Substitutions in a nanobody designed against a cupin domain

The target was a cupin type-2 domain-containing protein, possibly a single domain of it, with the sequence: MEFFNVLNNGKAFCIGEEVNINDLKWNKTTSEGVYIKHLVEGRLTDNKLSCHLVKIGAGCEISTHIHEGKLELHEILKGEGIGFLENKNIKYIPGVSVVIPPDIQHRVIAGEEDLYLLAKFTPALL

The starting nanobody, numbered sequentially along its chain rather than by an antibody scheme: DVQLQASGGGSVQAGGSLRLSCVASQNLSINTVMGWYRQVPGSQRERVALIAGDVALYAGSVEGRFTISRDNAKNSIYLQMNNLKPEDSAVYYCRAEVGQAYWGQGTQVTVSS

Predicted starting complex, target first:
Amino acid sequence: MEFFNVLNNGKAFCIGEEVNINDLKWNKTTSEGVYIKHLVEGRLTDNKLSCHLVKIGAGCEISTHIHEGKLELHEILKGEGIGFLENKNIKYIPGVSVVIPPDIQHRVIAGEEDLYLLAKFTPALL
Amino acid sequence: DVQLQASGGGSVQAGGSLRLSCVASQNLSINTVMGWYRQVPGSQRERVALIAGDVALYAGSVEGRFTISRDNAKNSIYLQMNNLKPEDSAVYYCRAEVGQAYWGQGTQVTVSS
């Protein structure tokens, strides 16, 4: 069973709150074909951590950008693509984890199938 | 501006092979995203293969049959196309991303039954 399917059909817990991840809606982002689910928002963690499920549509990309003051962790769940971190090119495939230091440019290109990854931030993205 | 010169197209029978070449007018970083796209009349250009550094991505319809490669000493990328099928017939364009997209003029590939 693919890890993405297990995760997406799972739950997120916090004290006094429980969310079925499959019930969360995919929110559009400013990038064409890129959608996001907010699994753990900063309000639940005193702004210390957030966790998001990201879908990058086949052939789509998240353009070069930075997150000021935030460390990000990508964990690839399903599909394949290319991650760009500064001057490195990383094959994004399930099982790859990439730490993105604060204020470092990064970009993600999806292959021919949808690319799914977890994005975790400290402090929280939102 | 970057100029790209594509060559190597032609006609072959199904099962045959061709190798496309694309030469850039100037030295490009090994990490520059370059690739091959193809287009049949009346359709959008579709991505066939990308390369950045030593990392490549392929369209599912060509994976296992096509290989993209790069020779930085010659400012070139290549597409080795093996076991060609009639549905591979298209105009093939190379692309380089240097701040913006730059396209080659295209080279026709025709695969007959």
């Amino acid at each position: 069973m693919e890890f993405f399917n297990v995760l997406n059909n799972g739950k997120a817990f916090c004290i006094g709150e429980e969310v079925n991840i499959n019930d969360l809606k995919w929110n559009k982002t400013t990038s064409e074909g890129v959608y996001i689910k907010h699994l753990v928002e900063g309000r639940l963690t005193d702004n210390k951590l957030s966790c998001h499920l990201v879908k990058i549509g086949a052939g789509c990309e998240i353009s070069t950008h930075i997150h000021e003051g935030k460390l990000e962790l990508h964990e690839i769940l399903k599909g394949e693509g290319i991650g760009f971190l500064e001057n490195k090119n990383i094959k994004y495939i399930p099982g790859v984890s990439v730490v993105i230091p604060p204020d470092i440019q990064h970009r993600v290109i999806a292959g021919e199938e949808d690319l799914y990854l977890l994005a975790k931030f400290t402090p929280a993205l939102l | 501006d970057v100029q790209l010169q594509a060559s190597g197209g032609g006609s072959v029978q199904a099962g045959g092979s061709l190798r496309l070449s694309c030469v850039a007018s100037q030295n490009l970083s090994i990490n520059t995203v370059m690739g091959w796209y193809r287009q049949v009349p009346g359709s959008q250009r579709e991505r066939v293969a990308l390369i950045a550094g030593d990392v490549a991505l392929y369209a599912g319809s060509v994976e296992g049959r096509f290989t993209i490669s790069r020779d930085n000493a010659k400012n070139s990328i290549y597409l080795q196309m093996n076991n060609l099928k009639p549905e591979d017939s298209a105009v093939y364009y190379c692309r380089a991303e240097v701040g913006q997209a730059y396209w080659g003029q295209g080279t026709q590939v025709t695969v007959s039954s």

Every structure and outcome below was computed, with nothing measured in a laboratory.

With T32I, the predicted association of the binder with the target seemed to hold. Neither the threonine nor the isoleucine at this CDR1 position made a steady contact, so the added hydrophobic surface presumably had nothing to rest against. The starting design remained the baseline.

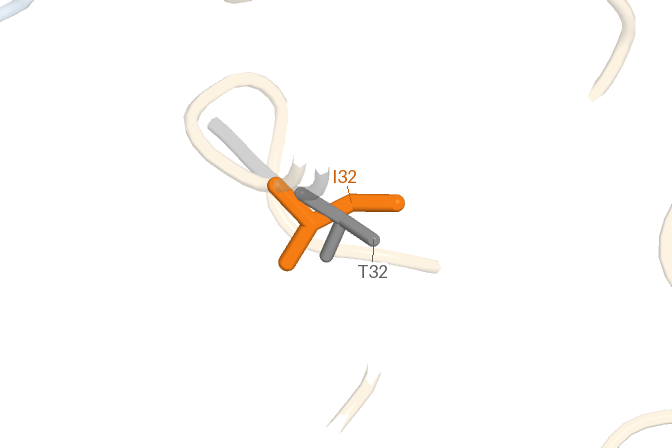
T32I, with no target residue near enough to draw; in the close-ups, old side chains are gray, new ones orange and target residues blue. In every panel, a dashed line is a polar contact in that particular model; the discussion ignores those that don't recur across predictions.

V33L+L57F+A59L seemed to hurt predicted binding and was dropped. In the baseline, binder V33 in CDR1 lay against target F84. In CDR2, L57 nestled among target E80, G81, I82 and K91, while A59 only grazed target E112. All three side chains grew, which may have crowded the interface, but the variant could not be placed reliably enough to tell.

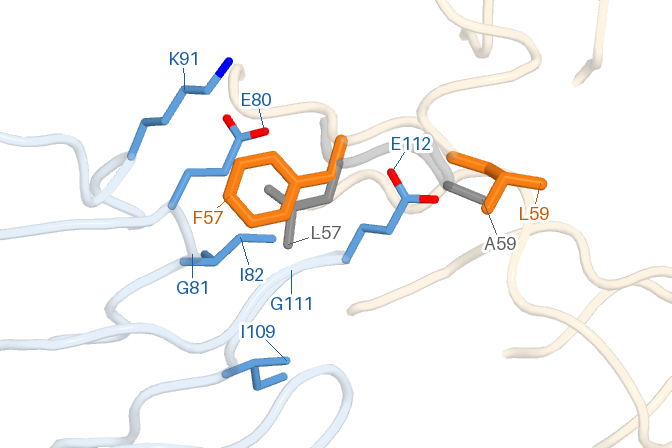
L57F and A59L near target E80, G81, I82, K91 and E112.

The N31Y+L57Y variant was predicted to bind much less strongly and was discarded. Binder N31 in CDR1 had hydrogen-bonded to target N89 and to the backbone of target N87. Tyrosine could have disrupted those bonds or overfilled the space around binder position 57. With no dependable model of the complex, both explanations stayed open.

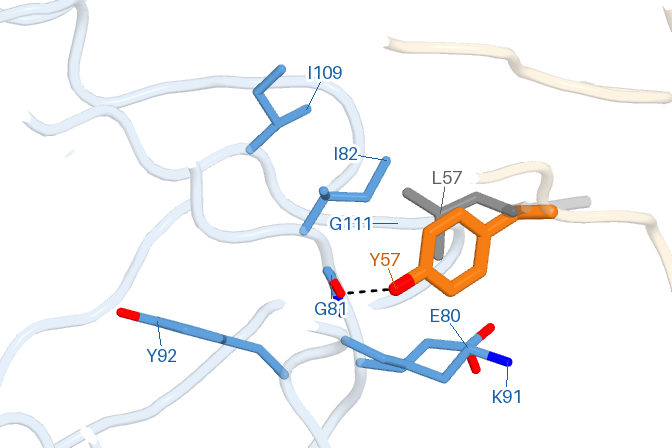
L57Y among target E80, G81, I82, K91, Y92, I109 and G111.

With N31I+A59K, the modelled association improved, and this variant became the baseline. Binder I31 lost the asparagine's hydrogen bonds and found no steady partner. Binder K59, however, formed a salt bridge with target E112, and binder A52 gained a contact with target I82. A long, positive side chain suits an acidic loop residue that alanine can hardly reach. That made the salt bridge a plausible source of the gain, although the two substitutions were not separated.

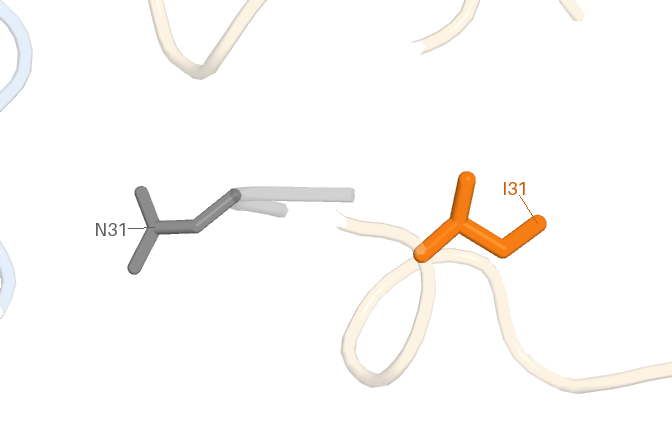
N31I, with the old binder superposed on the new pose and no target residue close enough to show.

G53D+Y58F+K59R, all in CDR2, appeared to weaken predicted binding and was not kept. Binder R59 preserved the salt bridge and also leaned against target E112, while F58 remained as marginal to the interface as the tyrosine had been. Binder G53 had hydrogen-bonded to target N89 through its backbone, and D53 still bonded to that residue. Binder A52 lost touch with target I82. Such modest changes did not clearly explain the decline.

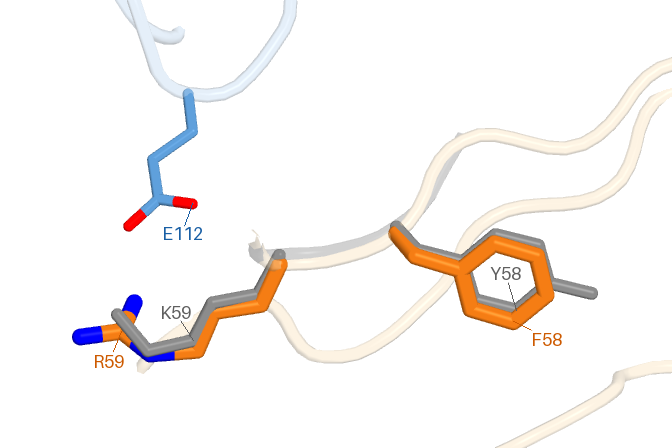
K59R and Y58F, shown with target E112.

The D54E+A56T variant was expected to bind about as strongly as the baseline, which stayed in place. Neither acid at binder position 54 had a steady partner. Binder T56 kept the hydrogen bond that A56 had made to target K91, understandably, since that bond used the binder's backbone. Framework residue R47 of the binder lost a hydrogen bond to the backbone of target G111 at no evident cost.

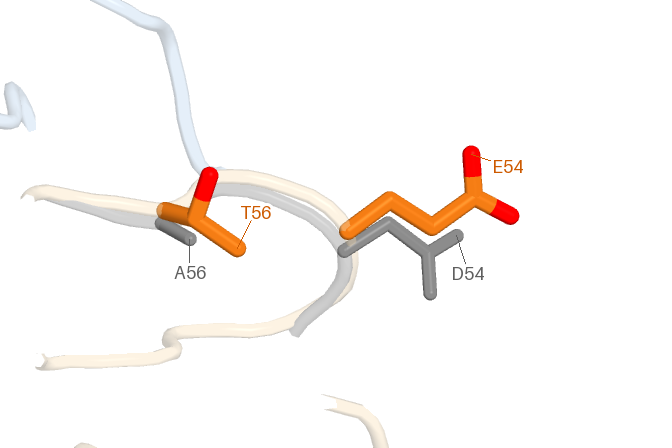
A56T and D54E, with no target residue within drawing range.

With S29P, the computed association deteriorated, so the serine stayed. This CDR1 position had no steady target contact before or after, and the only contact lost was between binder A52 and target I82. Proline restricts the backbone and removes an amide hydrogen, so it may have altered the loop's shape, but the contacts offered little explanation.

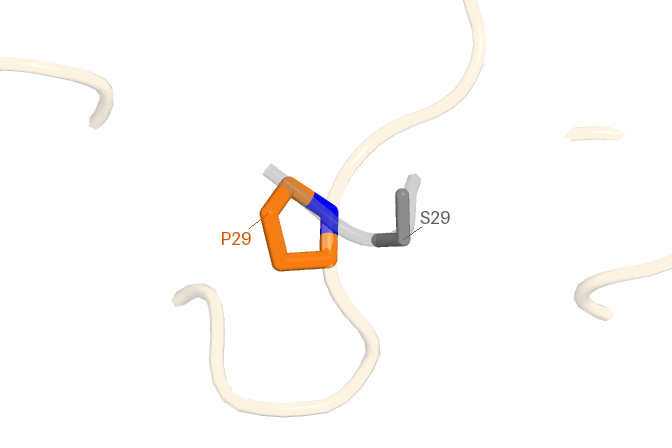
S29P, with no target residue near enough to appear.

K59D+E97Q seemed to hurt predicted binding severely and was set aside. Binder K59 had paired with target E112, and binder E97 in CDR3 with target R107. Aspartate would bring a like charge toward the first partner, and glutamine would offer no charge to the second. Losing both salt bridges was a reasonable explanation, though no trustworthy pose emerged to confirm it.

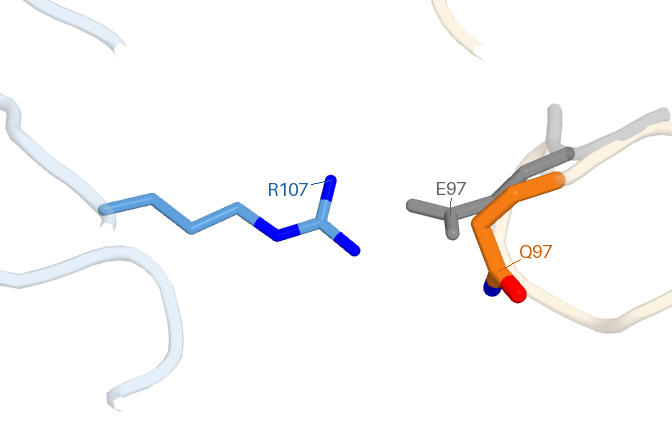
E97Q beside target R107, with the variant overlaid on the earlier design's pose.

The L57F+K59L variant probably bound far less strongly, by the prediction, and was also dropped. Leucine at binder position 59 could not replace the salt bridge to target E112. Phenylalanine at 57 put a rigid ring where leucine had fitted against target G81 and I82. The placement of the binder became uncertain, and either substitution could have been responsible.

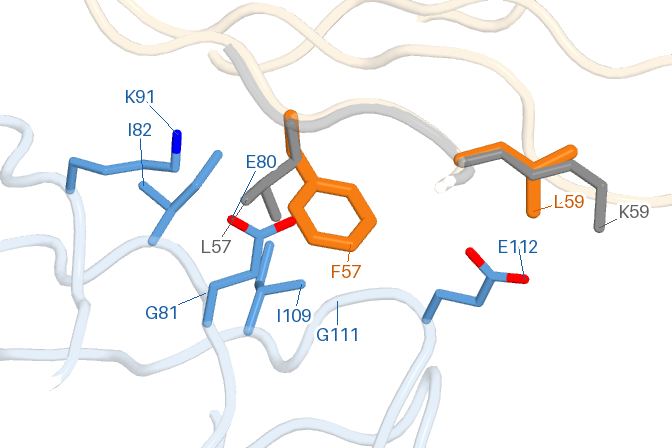
L57F and K59L, overlaid on the earlier design's pose, with target E80, G81, I82, K91 and E112.

With A52S+L57I, the predicted association deteriorated sharply, leaving the baseline unchanged. Binder A52 in CDR2 had rested against target I82, F84 and N89, a partly hydrophobic setting that might not suit a hydroxyl. Isoleucine at 57 kept leucine's size but moved its branch next to the backbone. Shape may therefore have mattered as well as hydrophobicity, although the variant gave no reliable complex to inspect.

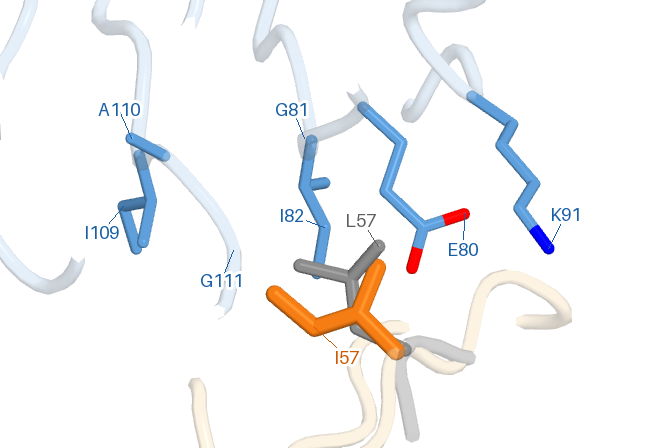
L57I among target E80, G81, I82, K91, I109, A110 and G111.

V33F+A56Y+E97W appeared very damaging to predicted binding and went no further. Aromatic rings replaced binder V33 beside target F84, binder A56 at the backbone bond to target K91, and binder E97 opposite target R107. Tryptophan can stack against arginine but cannot form a salt bridge. The lost charge and added bulk were both suspects, and no convincing pose was found.

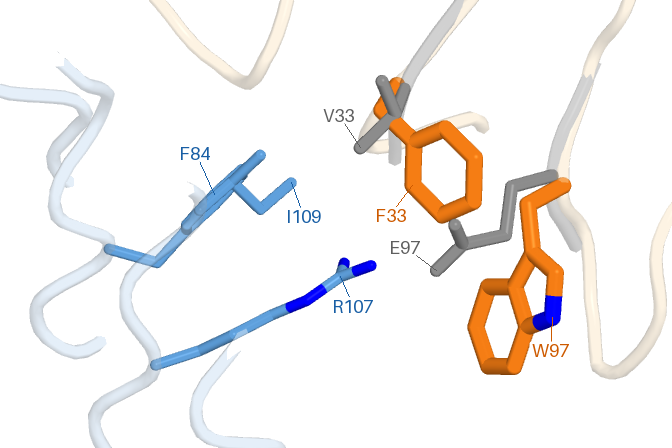
E97W and V33F with target F84, R107 and I109, the variant superposed on the earlier design's pose.

The G53H+A56T+E97Q variant was predicted to bind far more weakly and was not adopted. It yielded no dependable arrangement of the two proteins. Because A56T had been tolerated earlier, suspicion fell on the others. Histidine added a ring where binder G53 had approached target N89, and glutamine again removed the charge facing target R107.

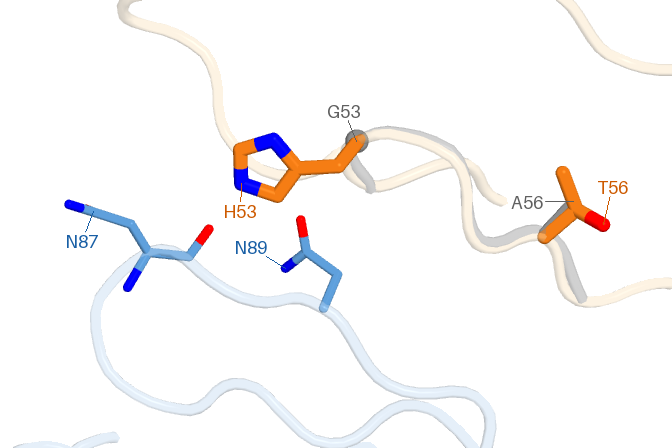
G53H and A56T with target N87 and N89, the variant laid over the earlier design's pose.

With T32N+G53H+A56L, the modelled association fell steeply, and the baseline stood. In that baseline, binder T32 only brushed target F84 and R107, whereas G53 and A56 made backbone hydrogen bonds to target N89 and K91. Larger side chains might have hindered the close approach those bonds needed. This was the second large loss involving G53H, but the variant's position was uncertain and the histidine was never tested alone.

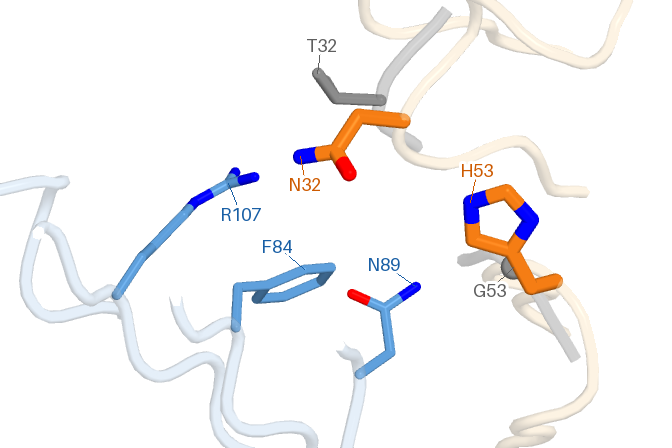
T32N and G53H near target F84, N89 and R107.

A52L+L57I seemed to hurt predicted binding greatly and was discarded without a credible pose. Leucine may have been too large for the space binder A52 occupied against target I82, F84 and N89. However, both variants at position 52 also carried L57I, so disturbed packing at binder position 57 could have accounted for both losses.

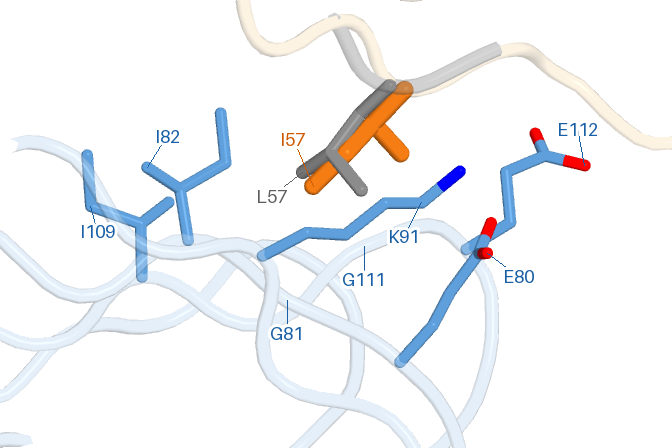
L57I with target E80, G81, I82, K91, I109, G111 and E112.

The V33L+V55P+A56T variant was expected to bind more strongly and became the new baseline. Binder L33 still met target F84, P55 in CDR2 covered target I82, N89, I90 and K91 as valine had, and T56 kept the backbone bond to target K91. The gains lay nearby: binder A52 made a backbone hydrogen bond to target N89, and binder L57 extended its packing to target I109 and G111. Binder R47 lost its bond to the target G111 backbone. Proline may have steadied CDR2 in a closer-fitting shape, but no single substitution could be credited.

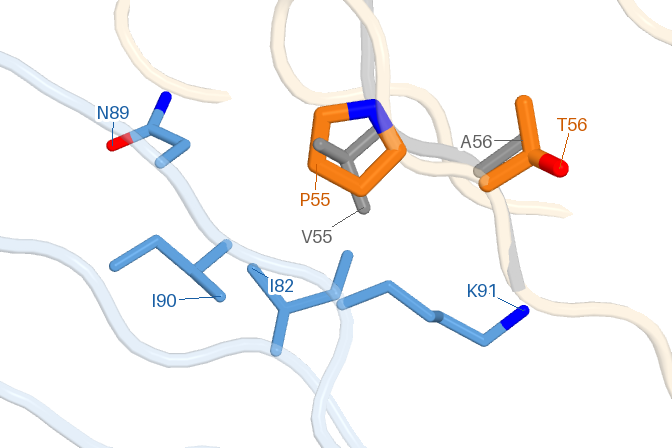
V55P and A56T with target I82, N89, I90 and K91.

With I31N, the predicted association improved, and this return to the starting residue was carried forward. Binder I31 had lacked a steady contact, whereas N31 made a backbone hydrogen bond to target N89. A small polar residue apparently suited this polar edge better. Binder A52 lost its contact with target I82, so that contact was evidently dispensable. The result also suggested that the earlier gain from N31I+A59K had come from the lysine, although the surrounding sequence had since changed.

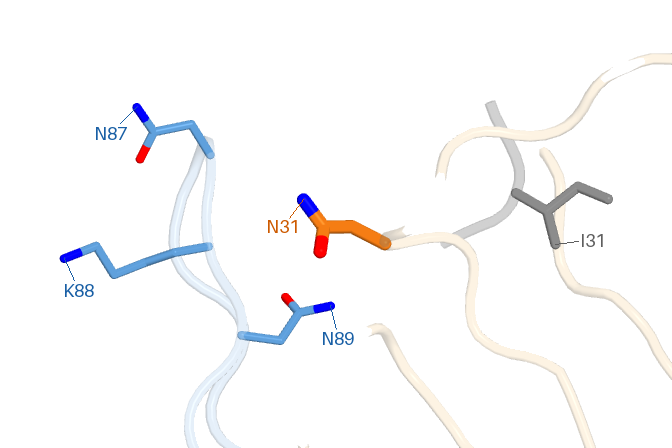
I31N near target N87, K88 and N89, with the old binder superposed on the new pose.

L57Q+E97F seemed highly unfavorable for predicted binding and was dropped. Glutamine put a polar amide where binder L57 had lain against target E80, G81, I82, K91, I109 and G111. Phenylalanine removed the charge that had paired with target R107. Both changes plausibly weakened the interface, but the complex could not be modelled with confidence.

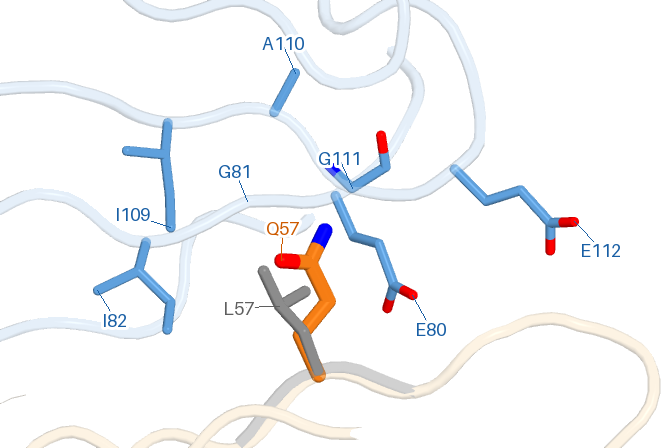
L57Q with target E80, G81, I82, I109, G111 and E112, the variant overlaid on the earlier design's pose.

The N31T+T32I+M34E variant, confined to CDR1, was predicted to bind less strongly and was not kept. Binder T31 retained the backbone bond to target N89, positions 32 and 34 still lacked steady contacts, and binder L33 even gained one with target I109. The contacts thus did not explain the loss. Methionine at this point in a nanobody usually faces the core, so glutamate may have unsettled the fold.

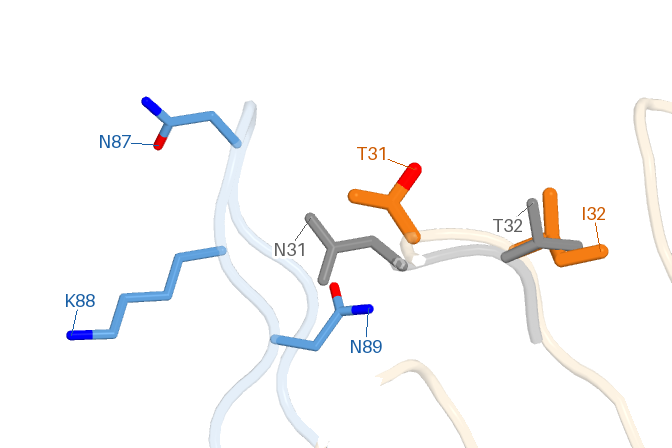
N31T and T32I near target N87, K88 and N89.

The best design overall was the baseline reached with I31N, which differed from the start by V33L+V55P+A56T+A59K. Its predicted binding was far better than that of the starting design, although the modelled interface was only moderately certain.

Its sequence was: DVQLQASGGGSVQAGGSLRLSCVASQNLSINTLMGWYRQVPGSQRERVALIAGDPTLYKGSVEGRFTISRDNAKNSIYLQMNNLKPEDSAVYYCRAEVGQAYWGQGTQVTVSS

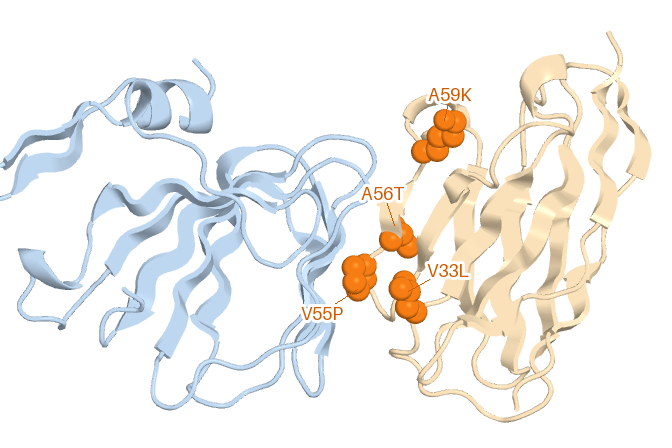
The final complex, with the target in pale blue, the binder in pale orange and side chains that differ from the start as orange spheres.

The predictions favored a binder that laid CDR2 against the target's strands with compact, mostly nonpolar side chains. Binder L57 covered the patch around target G81, I82 and I109, P55 lay against target I82 and N89 to K91, and A52 and L33 met target F84. Backbone hydrogen bonds joined binder N31 and A52 to target N89, T56 to target K91, and G60 to target E112, while binder R47 bonded to the backbone of target A110. Asparagine was preferred to isoleucine at binder position 31.

The predictions also favored complementary charges, with lysine at binder position 59 facing target E112 and glutamate at 97 facing target R107. Binder E63 remained near the like charge of target E80, and no variant tested it.

Every variant that replaced binder L57, E97, A52 or G53 fared worse in the predictions, though always with other substitutions present. The results therefore argued for keeping those residues, and for avoiding aromatic bulk at the closely fitted positions, loss of either salt bridge, and proline at binder position 29.